Biochemist: The target is 6,7-dimethyl-8-ribityllumazine synthase from Legionella, with this sequence: MRQYKNTEEKGIVESFPVAIVISLFNPSVAMPLLDGAIEHLRKRGFKEEHITVVETPGALDIPIFARMLAAENKYEAIIALGSIIHGETYHYTWVGPQVCKDCQDISRDFDIPVIFGVLTTEHASQAMEALGGRYGHKGVNCVDYAVAITNVRRQLASSQ

The starting design is a 64-residue minibinder: DEELDEAFERFVEEKDVKGFKEALKRRLKEAEEEGEDDDVIEGLKILIRFLERLEAELEAEANN

Predicted structure:
Amino acid sequence: MRQYKNTEEKGIVESFPVAIVISLFNPSVAMPLLDGAIEHLRKRGFKEEHITVVETPGALDIPIFARMLAAENKYEAIIALGSIIHGETYHYTWVGPQVCKDCQDISRDFDIPVIFGVLTTEHASQAMEALGGRYGHKGVNCVDYAVAITNVRRQLASSQ
Amino acid sequence: DEELDEAFERFVEEKDVKGFKEALKRRLKEAEEEGEDDDVIEGLKILIRFLERLEAELEAEANN
């Protein structure tokens, strides 16, 4: 049996090119989400020249830019961040699933991890559980996930 | 946490950065005392640092 383990500790890692595509539609949630992700990339040892951030007006705009970044073939991971607040009317409940599917398609089509960190909540206050509350910080978690999945991918590639 | 949710809503609606920061500090102290997961504790610290930076930026703008 050959096992490819995620053995990365939460310390300094070898820096790699990473892109963040963030929707700023709900900036009170989006800004701390982005801030935490960038702070954590720096804490993990990422070089500034390896960090690319693309800001978009809304979550539905994320896939077109993620696809453009994937097509450049220079990033090892793409992180999609955002916040969808649908309220009690649920007018926007379809947006999250659609963006997630589009990101999945891009990941498959370009063979690049696309980490989905778009929060979907009824109210802005519910996002707090993912900005440092019960679920930790979503931006930080997405960065750690990007590091973990890239490490496994490198191990698989080197064993060919 | 109802207290933290209310503080966040005041931050969103009234730009009460100080109130939200103080609520987060109380939540952080509680999390540390209860031995909650390191990820929760670090997330709270990150958000507090964000608010400290935002508060400094707002003060700098007010002095122009």

Where do the two meet?

Structural biologist: All the structures and binding effects I describe are computed, not measured. The binder has three helices and rests against a largely helical surface. Its L4, F8, F20 and L47 gather around target M128, while its F50 lies across target M31, P32 and D35. Binder helix 3 also supplies salt bridges, from E42 to target K43, from R49 to target E39, and from R53 to target D35 and E39. Each trial mutates the best design so far, which I call the template, and is judged against it.

Biochemist: What does F50->G do, in helix 3?

Structural biologist: It is predicted to bind much worse. Glycine leaves no side chain to cover target M31, P32 and D35, and the binder has no reliable placement. Lost packing and a more flexible helix are both plausible causes.

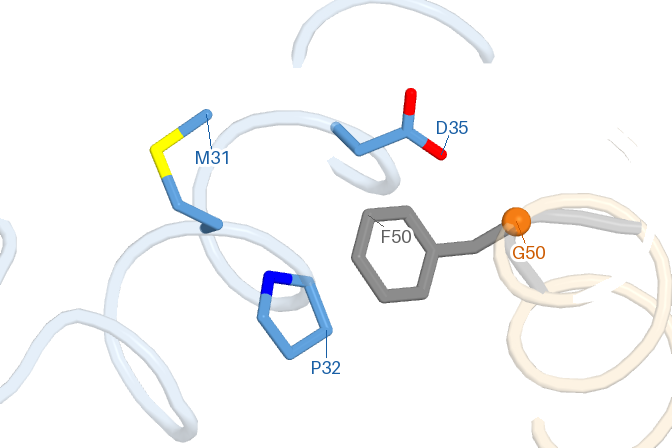
F50->G overlaid on the template's pose near target M31, P32 and D35, with the old side chain gray, the new residue orange and target residues blue. These views use one predicted model apiece and draw its polar contacts as dashes; the text counts only contacts that most of the models share.

Biochemist: And F50->R at the same position?

Structural biologist: The modelled interaction again gets much weaker, with no dependable pose. Arginine is large, so size alone seems insufficient. The nonpolar side chains of target M31 and P32 probably suit an aromatic ring better than a flexible, charged group.

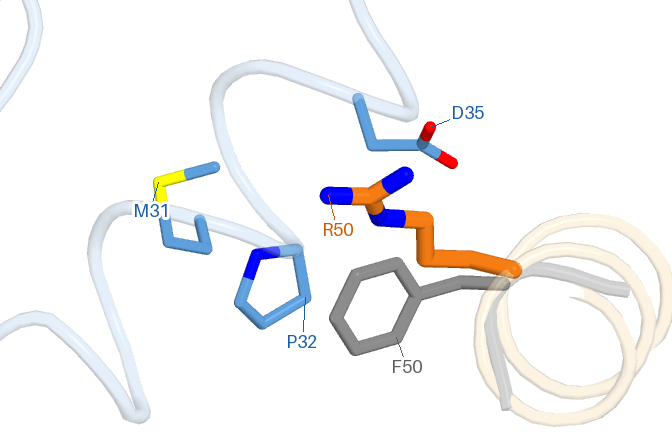
F50->R overlaid on the template's pose, beside target M31, P32 and D35.

Biochemist: What about D5->Y/F11->W, both in helix 1?

Structural biologist: The pair is predicted to bind better and becomes the template. Where D5 only grazes target S125, Y5 lies against target M128 and E129 and hydrogen-bonds to E129. F11 hardly reaches target S28, whereas W11 rests on it and bonds to its backbone, as tryptophan's ring NH allows. Binder K15 also gains a hydrogen bond to S28. Either mutation could contribute, and this trial cannot divide the credit.

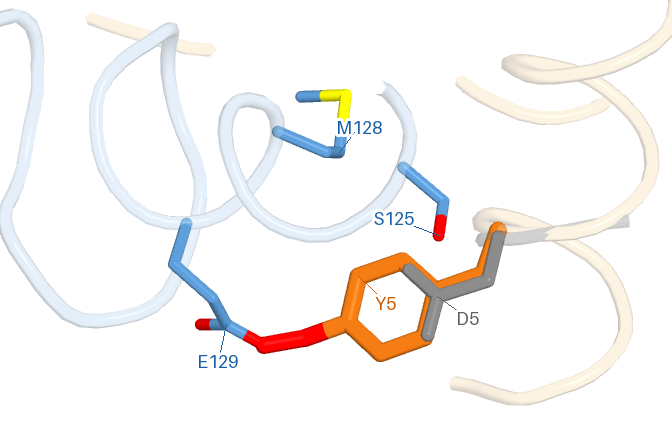
D5->Y with target S125, M128 and E129.

Biochemist: How does F8->L fare, in the same helix?

Structural biologist: It is a poorer predicted binder. F8 spans target A124, S125, M128 and L131, but leucine keeps only S125 and M128. It is still hydrophobic, yet apparently too small to fill the space the ring occupies.

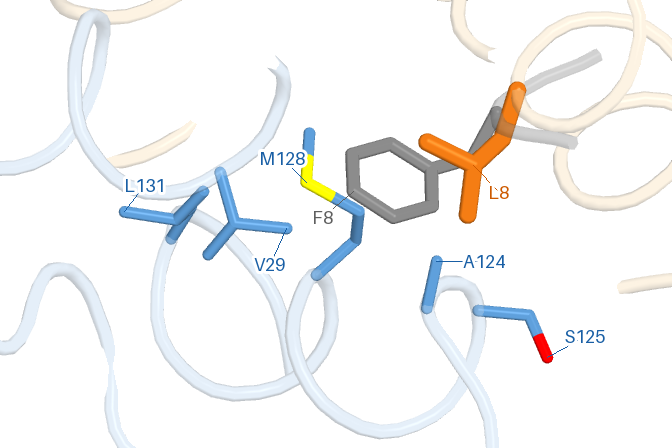
F8->L among target V29, A124, S125, M128 and L131.

Biochemist: What happens with F8->H/V12->Y?

Structural biologist: Predicted binding is far worse, and the complex is too uncertain to read new contacts from. Histidine brings polarity to the patch around target M128, while tyrosine may crowd the spot where valine meets target S28 and A124. Either change, or both, could be responsible.

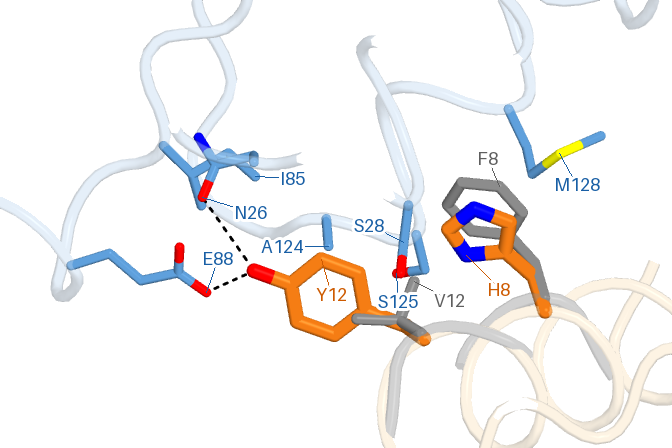
F8->H/V12->Y with nearby target residues including S28, A124, S125 and M128.

Biochemist: Back in helix 3, what does L47->F give?

Structural biologist: A weaker modelled interaction. Leucine touches target M128 and L131, while phenylalanine keeps L131 and trades M128 for P32. Binder W11 and K15 lose their hydrogen bonds to target S28, and binder V12 leaves target A124. The larger ring seems to disturb how helix 1 sits.

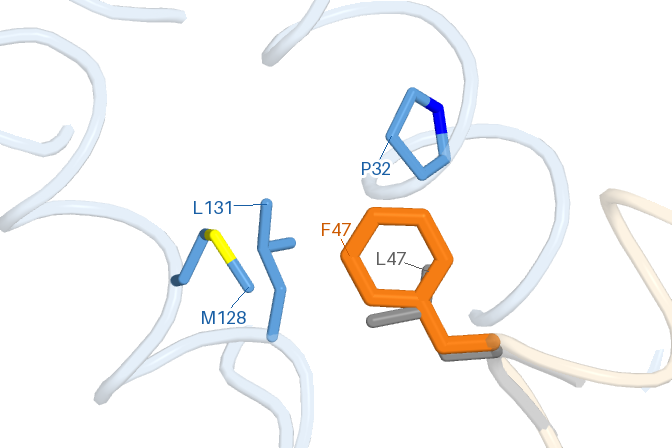
L47->F beside target P32, M128 and L131.

Biochemist: And L44->A/F50->M, also in helix 3?

Structural biologist: Together they are predicted to be very harmful, and no convincing binding arrangement emerges. Alanine shortens the side chain that meets target G132, and methionine replaces the flat ring over target M31 and P32 with a flexible chain. Both could loosen the packing, but their effects cannot be separated.

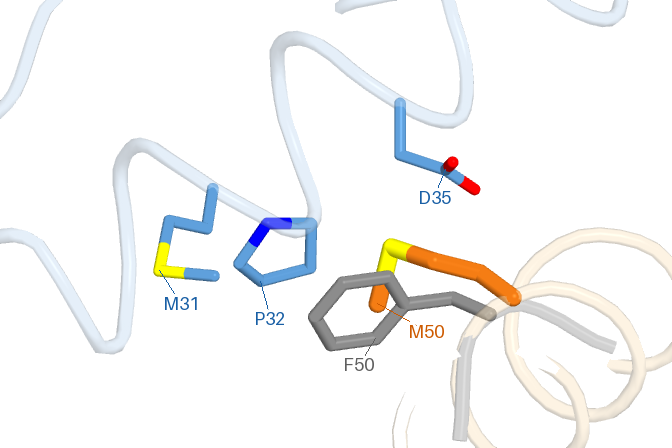
F50->M overlaid on the template's pose, with target M31, P32 and D35.

Biochemist: What is the result of R49->P?

Structural biologist: A much poorer predicted binder, without a trustworthy pose. Proline cannot replace arginine's salt bridge to target E39. It also lacks the backbone NH that a helix uses for hydrogen bonding, so distortion of helix 3 may matter as much as the missing charge.

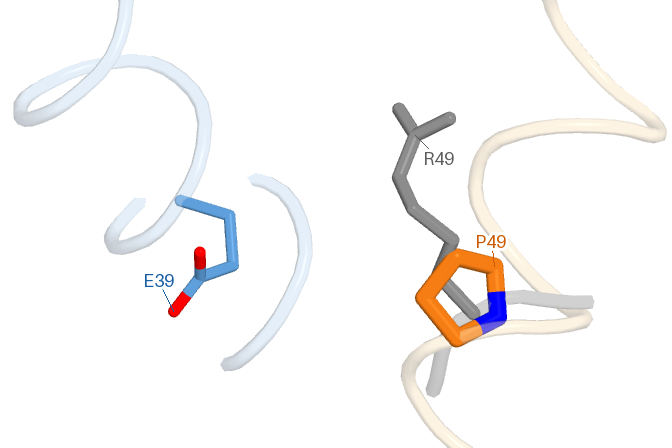
R49->P next to target E39.

Biochemist: How about K15->Q/R53->I, in a loop and helix 3 respectively?

Structural biologist: The modelled interaction gets far weaker, leaving the binder's position unresolved. In the template, K15 hydrogen-bonds to target S28 and R53 pairs with target D35 and E39. Glutamine might still form a hydrogen bond, whereas isoleucine cannot form salt bridges. That makes position 53 a suspect, though this trial doesn't isolate it.

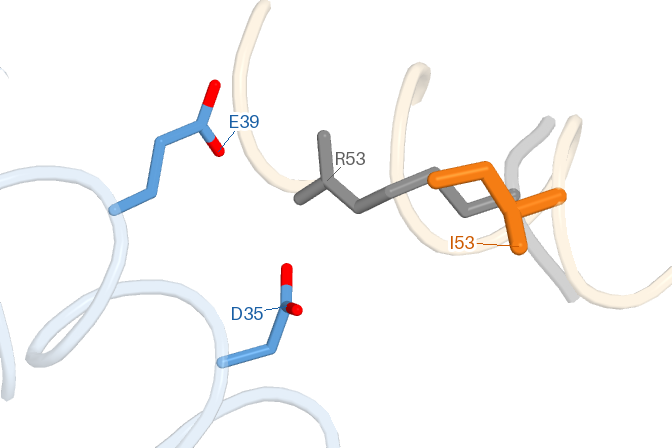
R53->I with target D35 and E39.

Biochemist: What does D1->N do at the binder's N terminus?

Structural biologist: It is predicted to be helpful and joins the template. Neither residue makes a lasting contact with the target, and binder E9 actually loses its hydrogen bond to target S125. The contacts don't explain this gain.

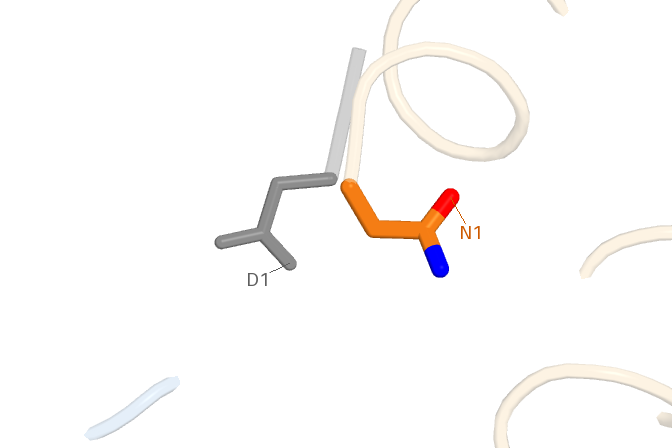
D1->N, with no target residue near enough to be drawn.

Biochemist: What about Y5->R in helix 1?

Structural biologist: That variant is predicted to bind much worse. Tyrosine's packing against target M128 and E129 disappears along with its hydrogen bond, and arginine finds no stable partner despite the negative charge on E129. Binder V40 also loses target G133 and R134, and binder L44 loses target G132. An opposite charge nearby does not guarantee a salt bridge.

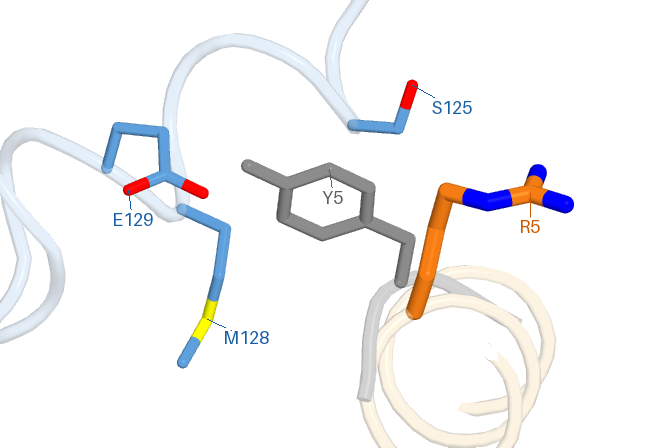
Y5->R near target S125, M128 and E129.

Biochemist: And D39->R, early in the binder's helix 3?

Structural biologist: The modelled interaction gets stronger, so this is the new template. Aspartate only skims target G136, while arginine lies against Y135 in the same target loop. Binder F8 gains target A127 and binder L47 gains target H137, although binder V40 and I46 lose their packing with target G133 and H137, respectively. The longer reach or the reversed charge could account for the benefit.

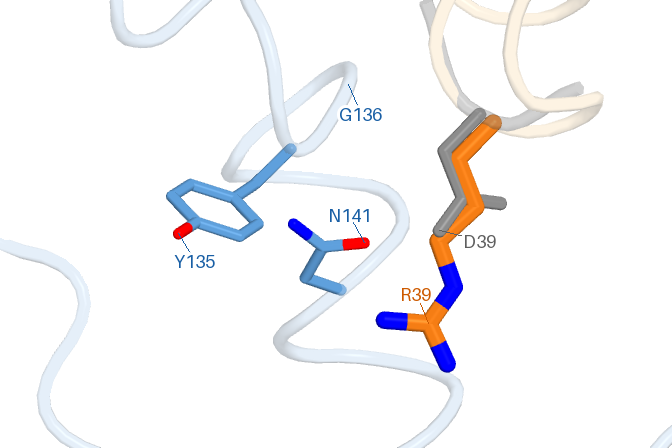
D39->R beside target Y135, G136 and N141.

Biochemist: How does R39->K compare?

Structural biologist: It is predicted to be harmless, with about the same binding, and the template keeps arginine. Lysine only brushes target Y135, G136 and N141, so close packing against Y135 appears dispensable. What the two share, a long positive side chain in place of aspartate, is the likelier advantage.

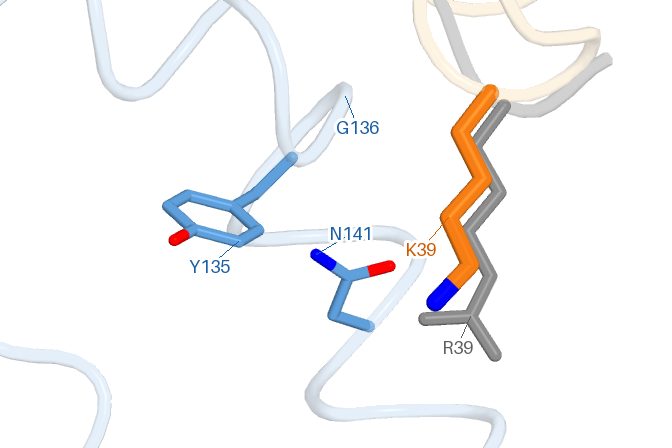
R39->K with target Y135, G136 and N141.

Biochemist: What comes of V12->Q in helix 1?

Structural biologist: It makes a far poorer predicted binder. Glutamine keeps valine's contact with target S28 but loses A124. Binder F8 comes away from target A127 and L131, and binder W11 loses its bond to the S28 backbone. New contacts from W11 to target P32 and from binder I46 to target H137 don't compensate. A compact nonpolar residue here probably lets its neighbors settle into place.

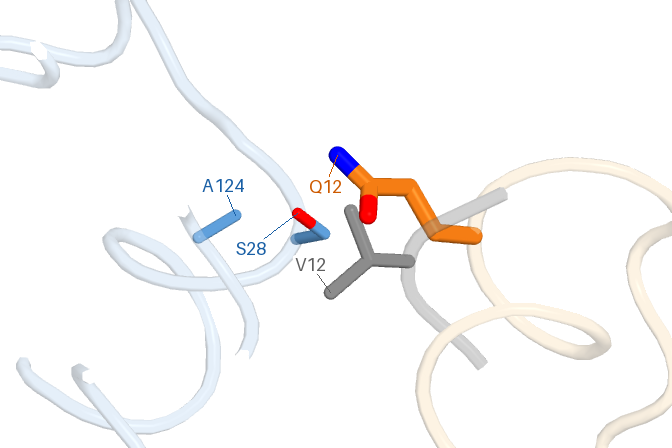
V12->Q near target S28 and A124.

Biochemist: What does F20->N/L44->A do, across helices 2 and 3?

Structural biologist: The combination is predicted to be very harmful, and where the binder sits becomes unclear. Asparagine puts a small polar group where phenylalanine meets target M128, and alanine trims the leucine that lies against target G132. Both remove hydrophobic bulk that may also hold the binder's helices together. Each pair containing L44->A fares badly, but the partner mutation could be responsible in either case.

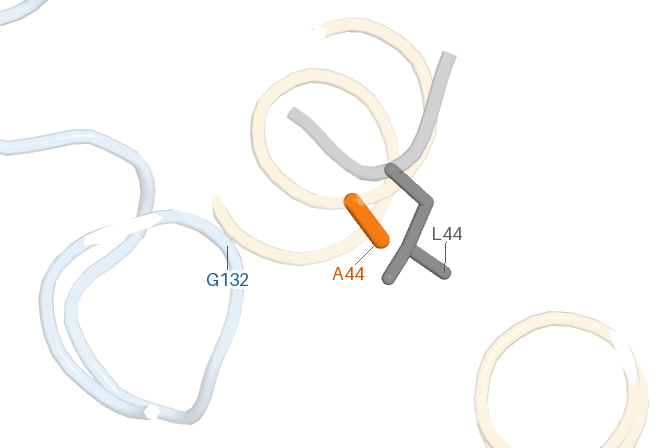
L44->A beside target G132.

Biochemist: And F8->I, in helix 1?

Structural biologist: It is predicted to bind worse. Like leucine, isoleucine holds only target S125 and M128, giving up A124, A127 and L131. Binder L4 and Y5 also lose target M128, and target H137 switches from binder L47 to I46. Neither aliphatic replacement seems able to match the breadth of the phenyl ring.

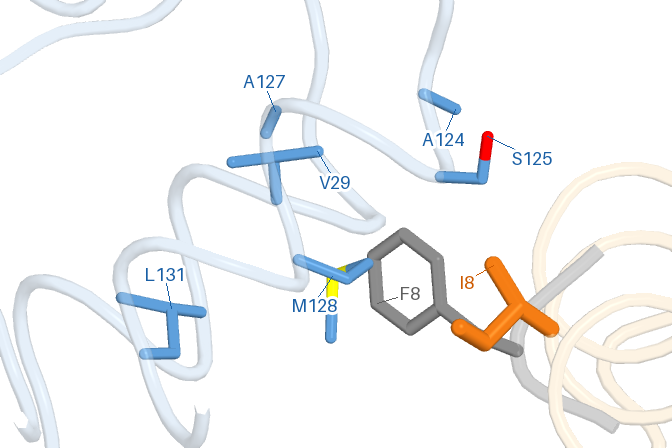
F8->I among target V29, A124, S125, A127, M128 and L131.

Biochemist: How does I46->F turn out, in helix 3?

Structural biologist: The modelled interaction gets weaker. Isoleucine makes only glancing contact with target D35, G36, E39, H137 and V140, whereas phenylalanine presses against P32, D35, G36 and H137. Binder R39 also gains packing and a backbone hydrogen bond with target R134. However, binder F8 loses target A127 and L131, and the salt bridge from binder E42 to target K43 breaks. The ring may win its local contacts by shifting the binder away from more valuable ones.

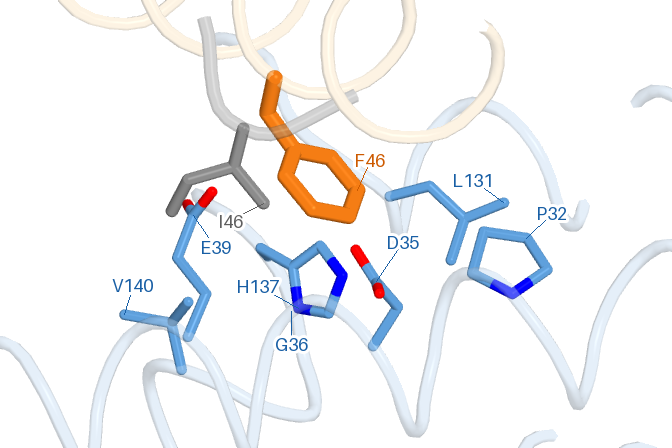
I46->F with nearby target residues including P32, D35, G36 and H137.

Biochemist: What about R53->A, further along that helix?

Structural biologist: It is a much poorer predicted binder. Arginine bridges to both target D35 and E39, while alanine keeps no regular contact with the target, and binder L47 also loses target H137. This single mutation isolates position 53 and suggests that a long, positive side chain is needed to engage that acidic pair. That fits the earlier result with isoleucine too.

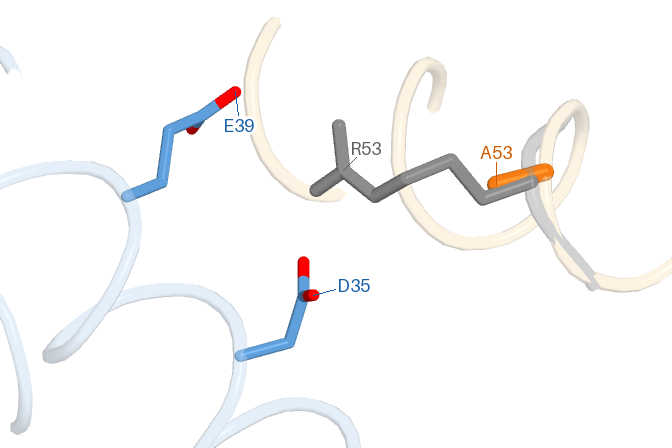
R53->A near target D35 and E39.

Biochemist: And Y5->H, in helix 1?

Structural biologist: The change is predicted to be harmless, leaving binding about the same, so tyrosine stays. Histidine gives up the contacts with target E129 but still rests on target M128, and it hydrogen-bonds to the backbone of target S125. Set beside aspartate and arginine, this suggests that a ring against M128 matters more than the particular bond to E129.

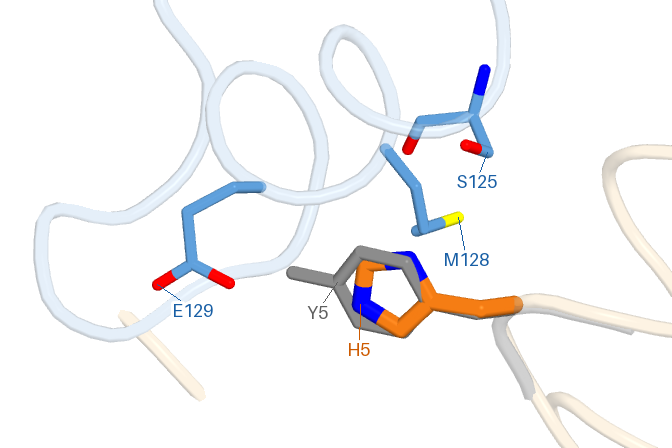
Y5->H with target S125, M128 and E129.

Biochemist: Which design is best overall?

Structural biologist: The one carrying D1->N/D5->Y/F11->W/D39->R. It is predicted to bind far better than the starting design, and its interface is modelled with confidence. Its sequence is: NEELYEAFERWVEEKDVKGFKEALKRRLKEAEEEGEDDRVIEGLKILIRFLERLEAELEAEANN

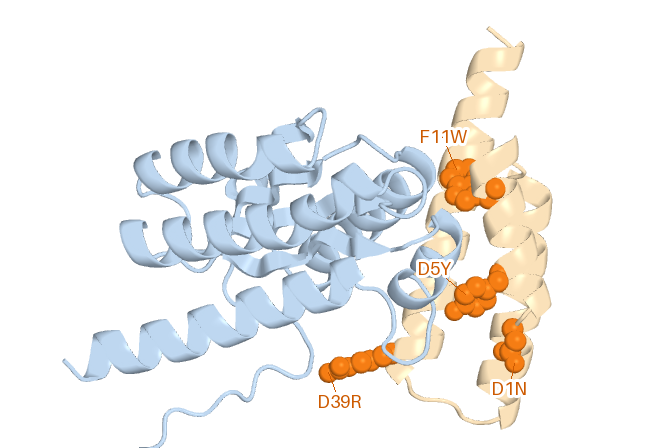
The whole final complex, with the target pale blue, the binder pale orange and the side chains changed from the start as orange spheres.

Biochemist: So what does this target want from a binder?

Structural biologist: The predictions favor two phenylalanine anchors on the binder: F8 across the target patch of A124, S125, A127, M128 and L131, and F50 over target M31, P32 and D35. Around them, they prefer a compact valine at binder position 12 and the aliphatic I46 and L47. Binder F20 and L44 look worth keeping, although they change only in pairs.

At the edges, the predictions favor a ring that can hydrogen-bond at binder position 5, either tyrosine or histidine, against target M128. Binder W11 bonds to target S28, though its own contribution is not isolated. Positive charge is favored at binder position 53, facing target D35 and E39, and at binder position 39, where arginine or lysine serves near target Y135. Binder R49 adds another salt bridge to target E39.

They argue against shrinking either anchor, putting arginine at binder position 5 or 50, placing glutamine at 12, or introducing proline at 49 in helix 3. They also disfavor phenylalanine at 46 or 47, where new local contacts come at the expense of those made by helix 1.